# Reading a MazF Toxin's Surface with a Nanobody

Let us begin with an arginine. It sat on a strand of our target, a MazF-family toxin from Pediococcus, and offered both a long charged side chain and backbone groups for hydrogen bonding. Every effect on binding you will hear about came from computed structures, with nothing measured in a laboratory.

Here is the target: MKINDIATAFVRYLKFDDGKRRPILIVKVKNEFVLAFKITSKFASKSKSVRKNYFEITQWKKANLKKPSWVNLNAQPLEFPIKMVGKSFGHLSEKDRVSFYEFLKKRY

And the starting nanobody: QVQLQESGGGLVQAGGSLRLSCATSTHLSDFIAMAWFRQAPGKEREFVAVLFIGEGVTDYANSVKNRFTISRDNAKNTVYLQMNSLKPEDTAVYYCAALRGYVGYRNAAYYANWGQGTQVTVSS

The predicted pose of the binder on its target:
Amino acid sequence: MKINDIATAFVRYLKFDDGKRRPILIVKVKNEFVLAFKITSKFASKSKSVRKNYFEITQWKKANLKKPSWVNLNAQPLEFPIKMVGKSFGHLSEKDRVSFYEFLKKRY
Amino acid sequence: QVQLQESGGGLVQAGGSLRLSCATSTHLSDFIAMAWFRQAPGKEREFVAVLFIGEGVTDYANSVKNRFTISRDNAKNTVYLQMNSLKPEDTAVYYCAALRGYVGYRNAAYYANWGQGTQVTVSS
């Protein structure tokens, strides 16, 4: 598992549901845990303020995602023990990696 | 309001064992994760162990790996910390707490519903 890998993790929202496995973008790997951002396909329903912190994965097919997807940067990265993270099934394209790095550099 | 209550602390000789309990006032499945932290005099709270409730996944601070085991009993709404091969360096007040979200599971700042703590003293 490495930075810019796409994997799944089980995420629960307290008091709403039993949780769902969701795609995540790995942004840091430590010995026993990873930091990751959620990947979502729900972009159009968000406010303009929220959407400005969504990074578009323009080559989502090359990343082995099933539909147009964004990385949600509105919250701090999620932190998971590595053993909670599913096997990597995708990886950001080179174009999207460069764009993601530039997106991170522009943050305020 | 969620109530956490630690118990099982005490005085023990080095090399000995203790089991701590953290009883909750609600079903364990209402939590993302439950963790143990400890605080020695004059030091900050430090992460000891975590149990992610839905996944059953555990993680430990390096200083306690292979000596401490976090576990649970769903019927009793209780999380346990089995502490073996205790060392004087393990002397601290032990706290249980609930993780608020999937952020900072090793960082006390991201926990809530702290118990009152239970003293563990390991004599040489």
């Amino acid at each position: 598992m490495k930075i810019n890998d796409i994997a799944t993790a089980f995420v629960r929202y307290l008091k709403f549901d039993d949780g769902k496995r969701r795609p995540i973008l790995i942004v840091k790997v430590k010995n026993e845990f990873v930091l990751a951002f959620k990947i979502t396909s729900k972009f159009a329903s968000k406010s303009k303020s929220v959407r400005k912190n969504y990074f578009e994965i323009t080559q989502w097919k090359k990343a082995n995602l099933k539909k147009p997807s964004w990385v949600n940067l509105n919250a701090q990265p999620l932190e998971f023990p590595i053993k909670m993270v599913g096997k990597s099934f995708g990886h950001l394209s080179e174009k999207d990696r460069v764009s993601f790095y530039e997106f991170l550099k522009k943050r305020y | 309001q969620v109530q956490l209550q630690e118990s099982g602390g005490g005085l023990v000789q080095a090399g000995g064992s203790l089991r701590l309990s953290c009883a909750t006032s609600t079903h364990l499945s209402d939590f993302i994760a439950m963790a143990w932290f400890r605080q020695a005099p004059g030091k900050e709270r430090e992460f000891v162990a975590v149990l992610f409730i839905g996944e059953g996944v555990t993680d430990y601070a390096n200083s306690v790996k292979n000596r401490f085991t976090i576990s649970r009993d769903n019927a009793k709404n209780t999380v346990y910390l089995q502490m073996n091969s205790l060392k004087p360096e393990d002397t601290a007040v032990y706290y249980c707490a609930a993780l608020r979200g999937y952020v900072g599971y090793r960082n006390a700042a991201y926990y809530a519903n702290w118990g009152q703590g239970t003293q563990v003293t390991v004599s040489s």

Numbering runs sequentially along each chain, without an antibody scheme. That arginine was the target's R12, and the nanobody's S29, F31 and Y102 hydrogen-bonded to it. Each mutant was compared with the reference, meaning the best design so far. Swapped residues always belong to the nanobody.

## T58Y and R106M

In CDR2, the backbone of T58 hydrogen-bonded to the target's K83, while R106 in CDR3 leaned on the target's F33. With both swaps made, the nanobody was predicted to bind far worse. No reliable pose emerged, and we could not assign blame between them.

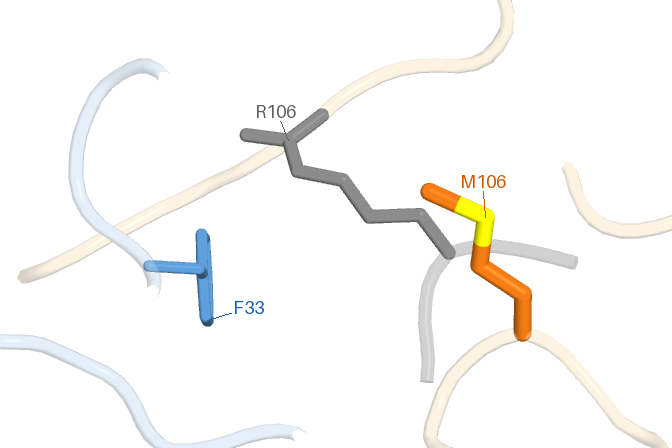
R106M beside the target's F33, with the old side chain gray, the new one orange and target residues blue. Here and below, any dashes link polar atoms that lie close in one sampled model; the description keeps to bonds found in a majority of the models.

## D59G

D59, in CDR2, sat close to the target's E32, acid beside acid. For the D59G mutant, predicted binding improved, and it became the reference. Glycine made no lasting contact, so the likely benefit was relief from repulsion. The nanobody's I32, R100 and Y105 gained contacts with the target's R12, L14 and F80, respectively, although E55 and G104 lost theirs with F10 and E79.

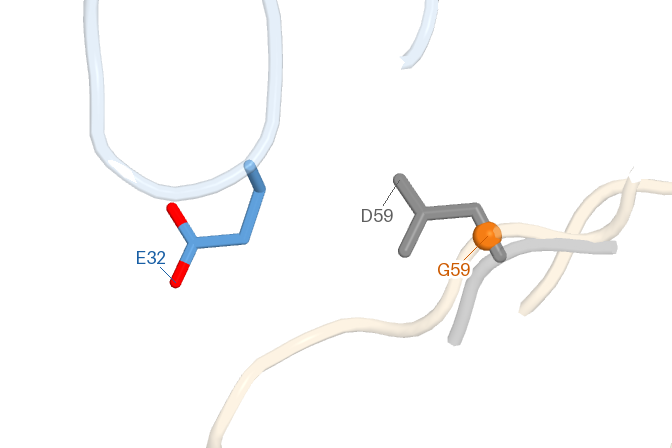
D59G and the target's E32.

## I32R

I32, in CDR1, rested against the target's R12 and L14. The nanobody bearing I32R was expected to stick far less well than the reference. It could not be placed with confidence, perhaps because a positive charge suited neither an arginine nor a leucine neighbor.

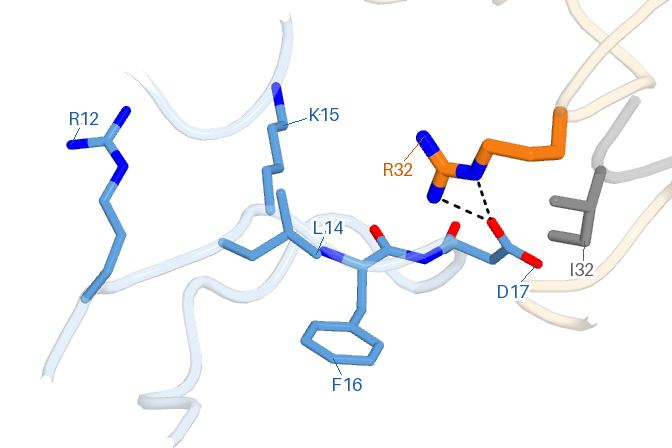
I32R with the target's R12, L14 and F16.

## Y105R

Y105, in CDR3, lay against the target's F33, E79, F80 and P81, its backbone hydrogen-bonded to E79. We could label Y105R strongly affinity-reducing in the prediction. No dependable pose remained. Even with a glutamate nearby, a flexible cation apparently could not replace the ring.

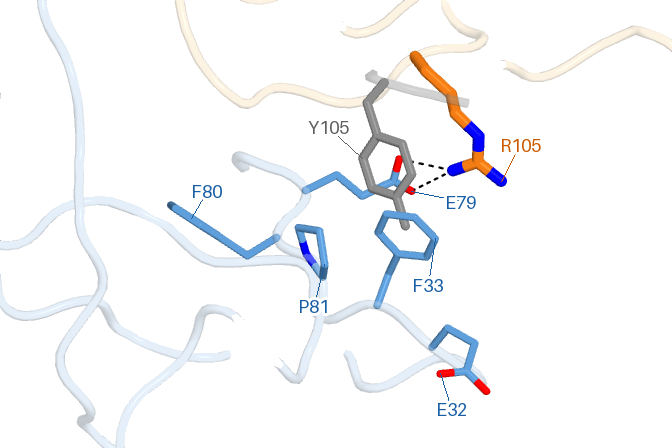
Y105R with the target's F33, E79, F80 and P81.

## I32L

Here the isoleucine touching the target's R12 and L14 became its isomer. Once that swap was made, modelled binding was far worse. Leucine touched R12 and Y13 instead. The nanobody's V103 and R106 gained contacts, but S29, F31 and Y102 all lost their hydrogen bonds to R12. Isoleucine's particular branching probably kept these loops aligned.

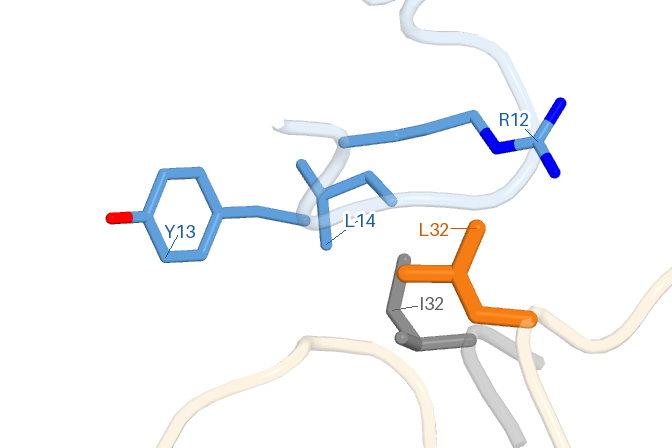
I32L with the target's R12, Y13 and L14.

## I32F and Y102M

This mutant changed I32, beside the target's R12 and L14, along with Y102 in CDR3. That tyrosine touched the target's V11, L78, F80 and M84 and hydrogen-bonded to the backbone of R12 and E79. For the pair, predicted binding deteriorated sharply, leaving no credible pose. Methionine lacks the ring and hydroxyl, and phenylalanine adds bulk, so either could have been responsible.

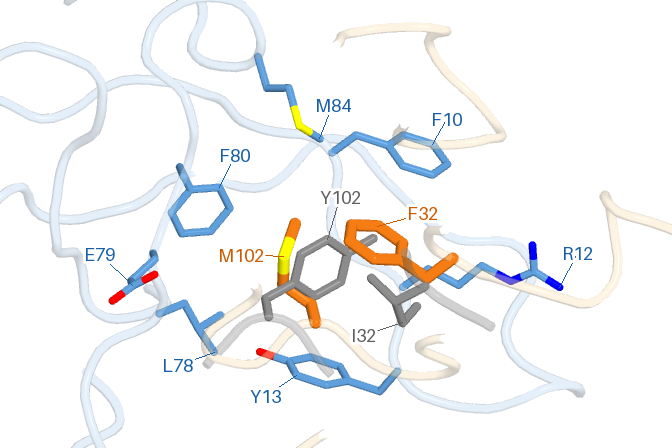
Y102M and I32F among target residues including R12, L78, F80 and M84.

## D30E and G54N

D30 in CDR1 only grazed the target's L14, and G54 in CDR2 only grazed its R12. The nanobody bearing both swaps was predicted to hold less well than the reference. Neither new side chain found a steady partner, and the nanobody's R106 lost a backbone hydrogen bond to the target's E79. The cause remained unclear.

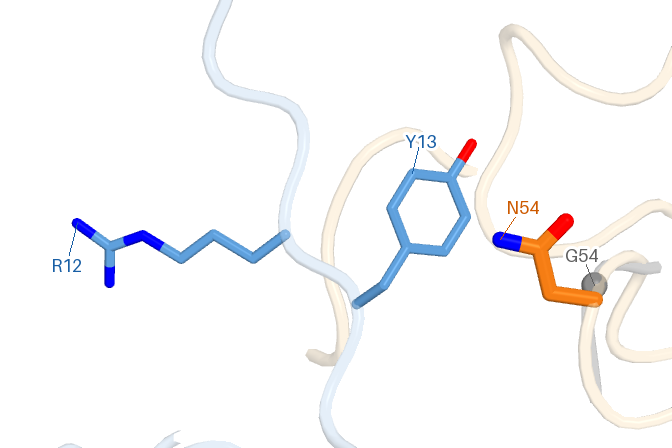
G54N with the target's R12 and Y13.

## G54V

The glycine at the fringe of the target's R12 now became valine. This swap was computed to be affinity-enhancing and was carried forward alongside D59G. Valine settled against R12, and the nanobody's E55 regained the target's F10. A compact nonpolar group probably suited the hydrocarbon stretch of the arginine.

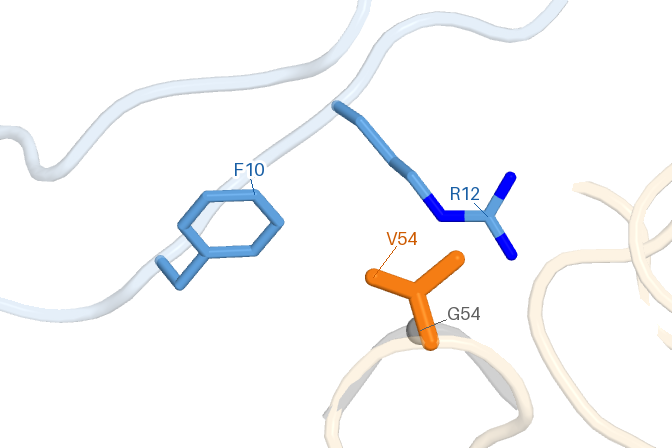
G54V with the target's F10 and R12.

## V103I

V103, in CDR3, touched Q76 on a target loop. With V103I made, the nanobody was expected to bind about equally well, so the reference stood. Isoleucine met the same glutamine, and its extra carbon apparently added little.

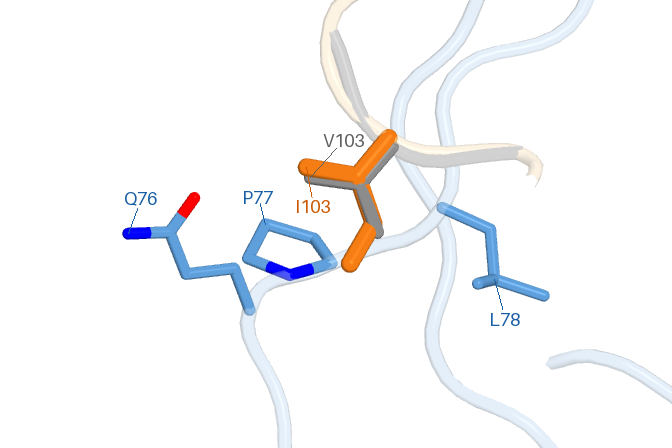
V103I with the target's Q76, P77 and L78.

## R106T

By now R106 rested on the target's F33 and held its E79 through a salt bridge and a backbone hydrogen bond. For the R106T mutant, modelled binding fell steeply. Threonine merely brushed E79, though the nanobody's G104 recovered a backbone bond to it. Arginine's reach and charge both probably mattered.

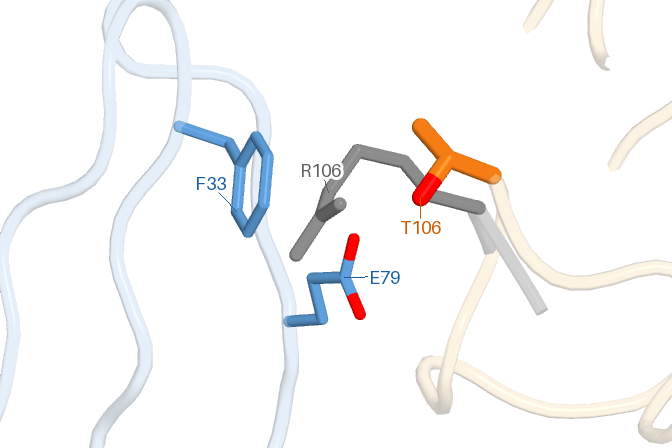
R106T with the target's F33 and E79.

## D30S and V103I

D30 skimmed the target's L14, and V103 lay against its Q76. The nanobody bearing both swaps was predicted to stick about as well as the reference, and neither was kept. Serine and isoleucine simply reproduced the old contacts, suggesting some tolerance at both positions.

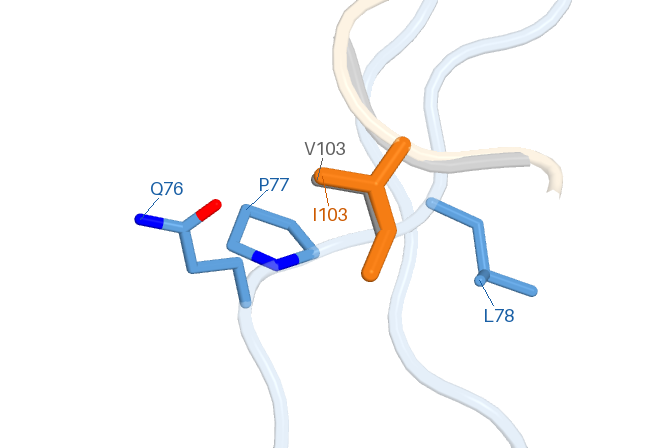
V103I with the target's Q76, P77 and L78.

## Y105P and A112D

Both swaps fell in CDR3, where Y105 covered the target's F33, E79, F80 and P81, and A112 had no regular partner. The computed label for the pair was strongly affinity-reducing. Proline kept only a contact with E79, and aspartate found none. The nanobody's V50 reached the target's F33, but E55 lost F10 and R106 lost its backbone bond to E79. Removing the ring and backbone NH was a plausible cause, though A112D may have contributed.

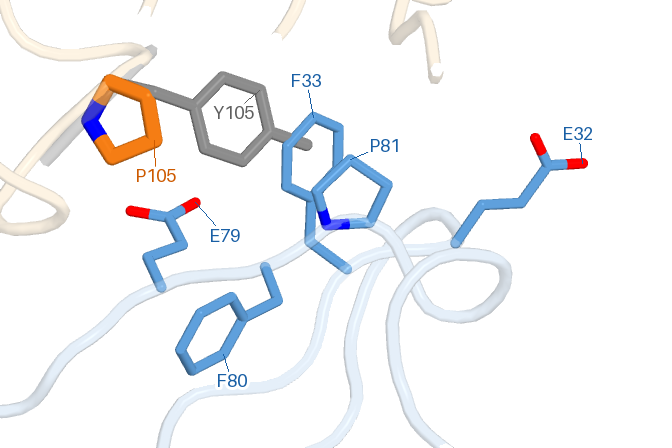
Y105P with the target's F33, E79, F80 and P81.

## G56D

G56, in CDR2, had no persistent contact with the target. When it became aspartate, predicted binding was about equally good, and the reference stayed. The new acid had no partner either, which presumably explained the indifference.

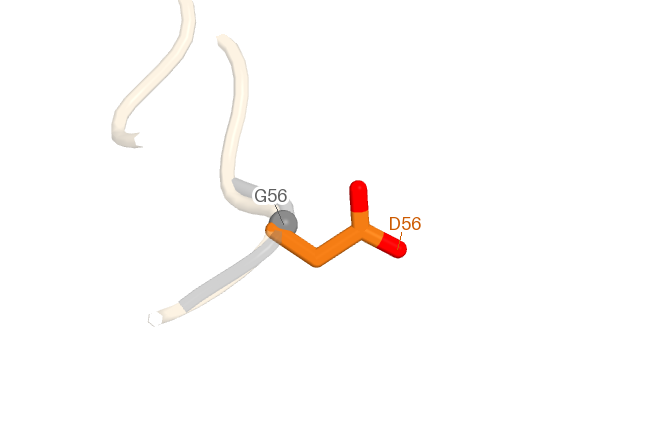
G56D, with no target residue near enough to draw.

## D30S and G101T

D30 lightly touched the target's L14, while G101 in CDR3 had no stable contact. For this double mutant, binding was predicted to improve, and both swaps entered the reference. Serine still grazed L14 and threonine gained no partner, so contacts did not explain it. Threonine might have stiffened the loop, but neither swap was tested alone.

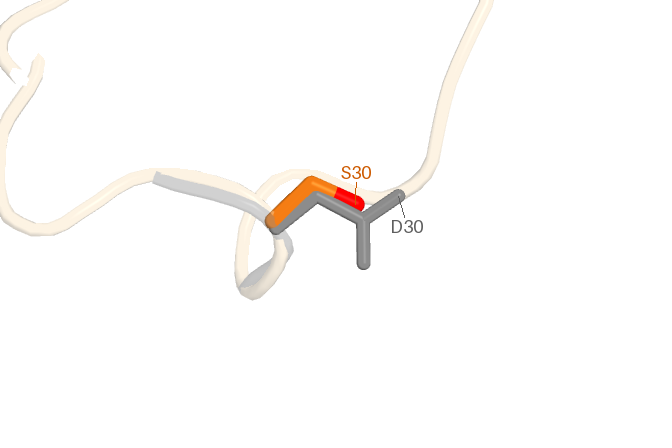
D30S, with no target residue near enough to draw.

## F52Y

F52, in CDR2, pressed against the target's P81 and M84. The nanobody bearing F52Y was modelled as sticking far less well than the reference. Tyrosine kept both contacts, so they offered no explanation. Perhaps the hydroxyl fitted poorly in this snug, nonpolar spot.

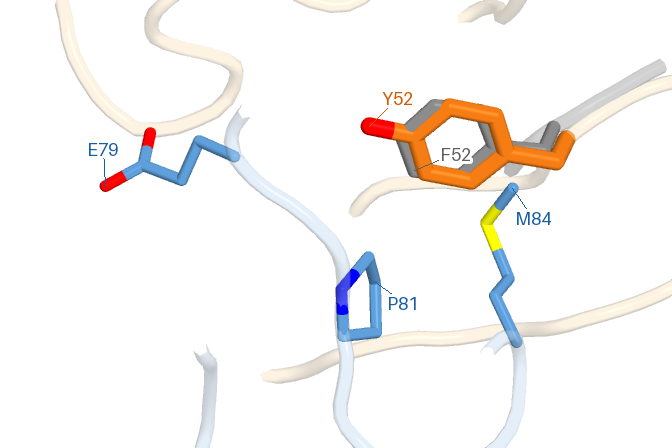
F52Y with the target's E79, P81 and M84.

## G104L

G104, in CDR3, made only glancing contact with the target's E79. Leucine here earned a prediction of greatly reduced affinity. It packed against E79, but the nanobody's Y105 lost the target's F33, and E55 lost F10. The bulk probably displaced a loop that needed glycine's small size or flexibility.

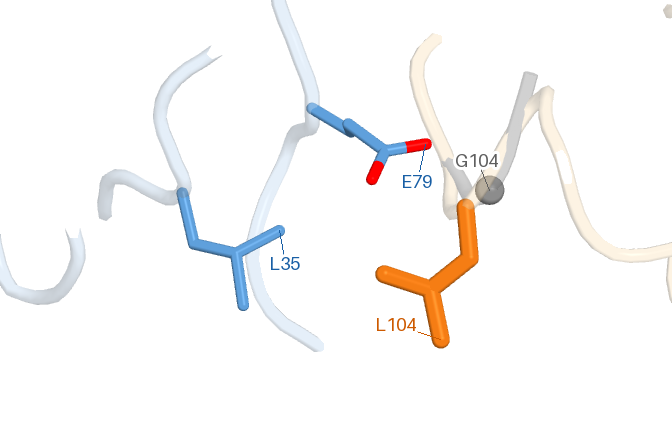
G104L with the target's L35 and E79.

## F52L

Now the phenylalanine over the target's P81 and M84 became leucine. With this swap made, the nanobody was expected to bind far worse, and no trustworthy pose was found. Taken with F52Y, this suggested that the spot required phenylalanine's shape as well as its hydrophobicity.

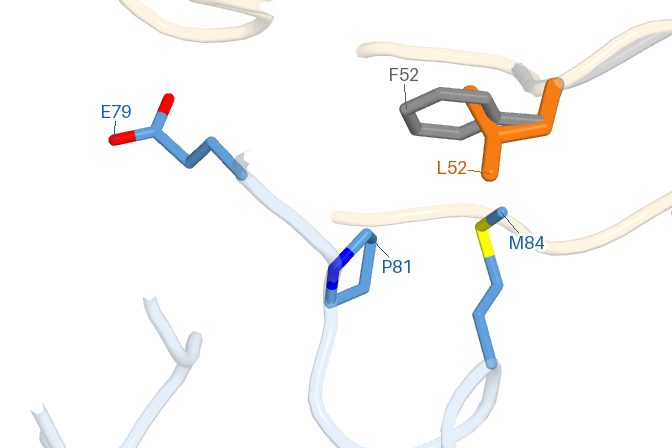
F52L overlaid on the reference pose, with the target's E79, P81 and M84.

## Y105W

Y105 spanned the target's F33, E79, F80 and P81, with a backbone bond to E79. For the tryptophan mutant, predicted binding deteriorated greatly. The larger ring lost F80, and the nanobody's R106 lost its backbone bond to E79. New hydrogen bonds, from W105 to the target's E79 backbone and from the nanobody's Y110 to the target's Q76, did not compensate. Aromaticity alone was apparently insufficient.

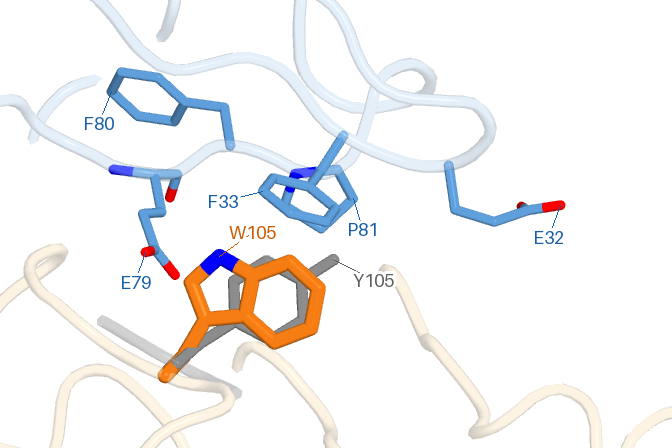
Y105W with the target's F33, E79, F80 and P81.

## What this target wanted

The best design carried D30S, G54V, D59G and G101T. It was predicted to bind far better than the start, with a confidently modelled interface.

Its sequence was: QVQLQESGGGLVQAGGSLRLSCATSTHLSSFIAMAWFRQAPGKEREFVAVLFIVEGVTGYANSVKNRFTISRDNAKNTVYLQMNSLKPEDTAVYYCAALRTYVGYRNAAYYANWGQGTQVTVSS

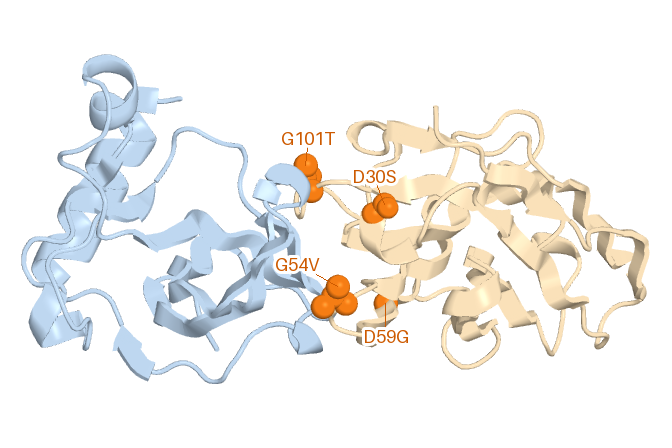
The final complex, with the target pale blue, the nanobody pale orange and changed side chains as orange spheres.

So, back to our arginine. Around the target's R12, the predictions favored isoleucine at nanobody position 32, valine at 54, and intact hydrogen bonds from S29, F31 and Y102. The nanobody's Y102 also reached the target's hydrophobic V11, L78, F80 and M84, although it was never swapped alone.

Along the target's E79 to M84 stretch and its neighboring F33, they favored phenylalanine at nanobody position 52, glycine at 104, tyrosine at 105 and arginine at 106 to pair with E79. Positions 30, 56 and 103 seemed more forgiving.

The predictions argued against an acid facing the target's E32, bulk at nanobody position 104, and even conservative swaps at 32, 52 and 105. They favored preserving that closely fitted core and adjusting its edges.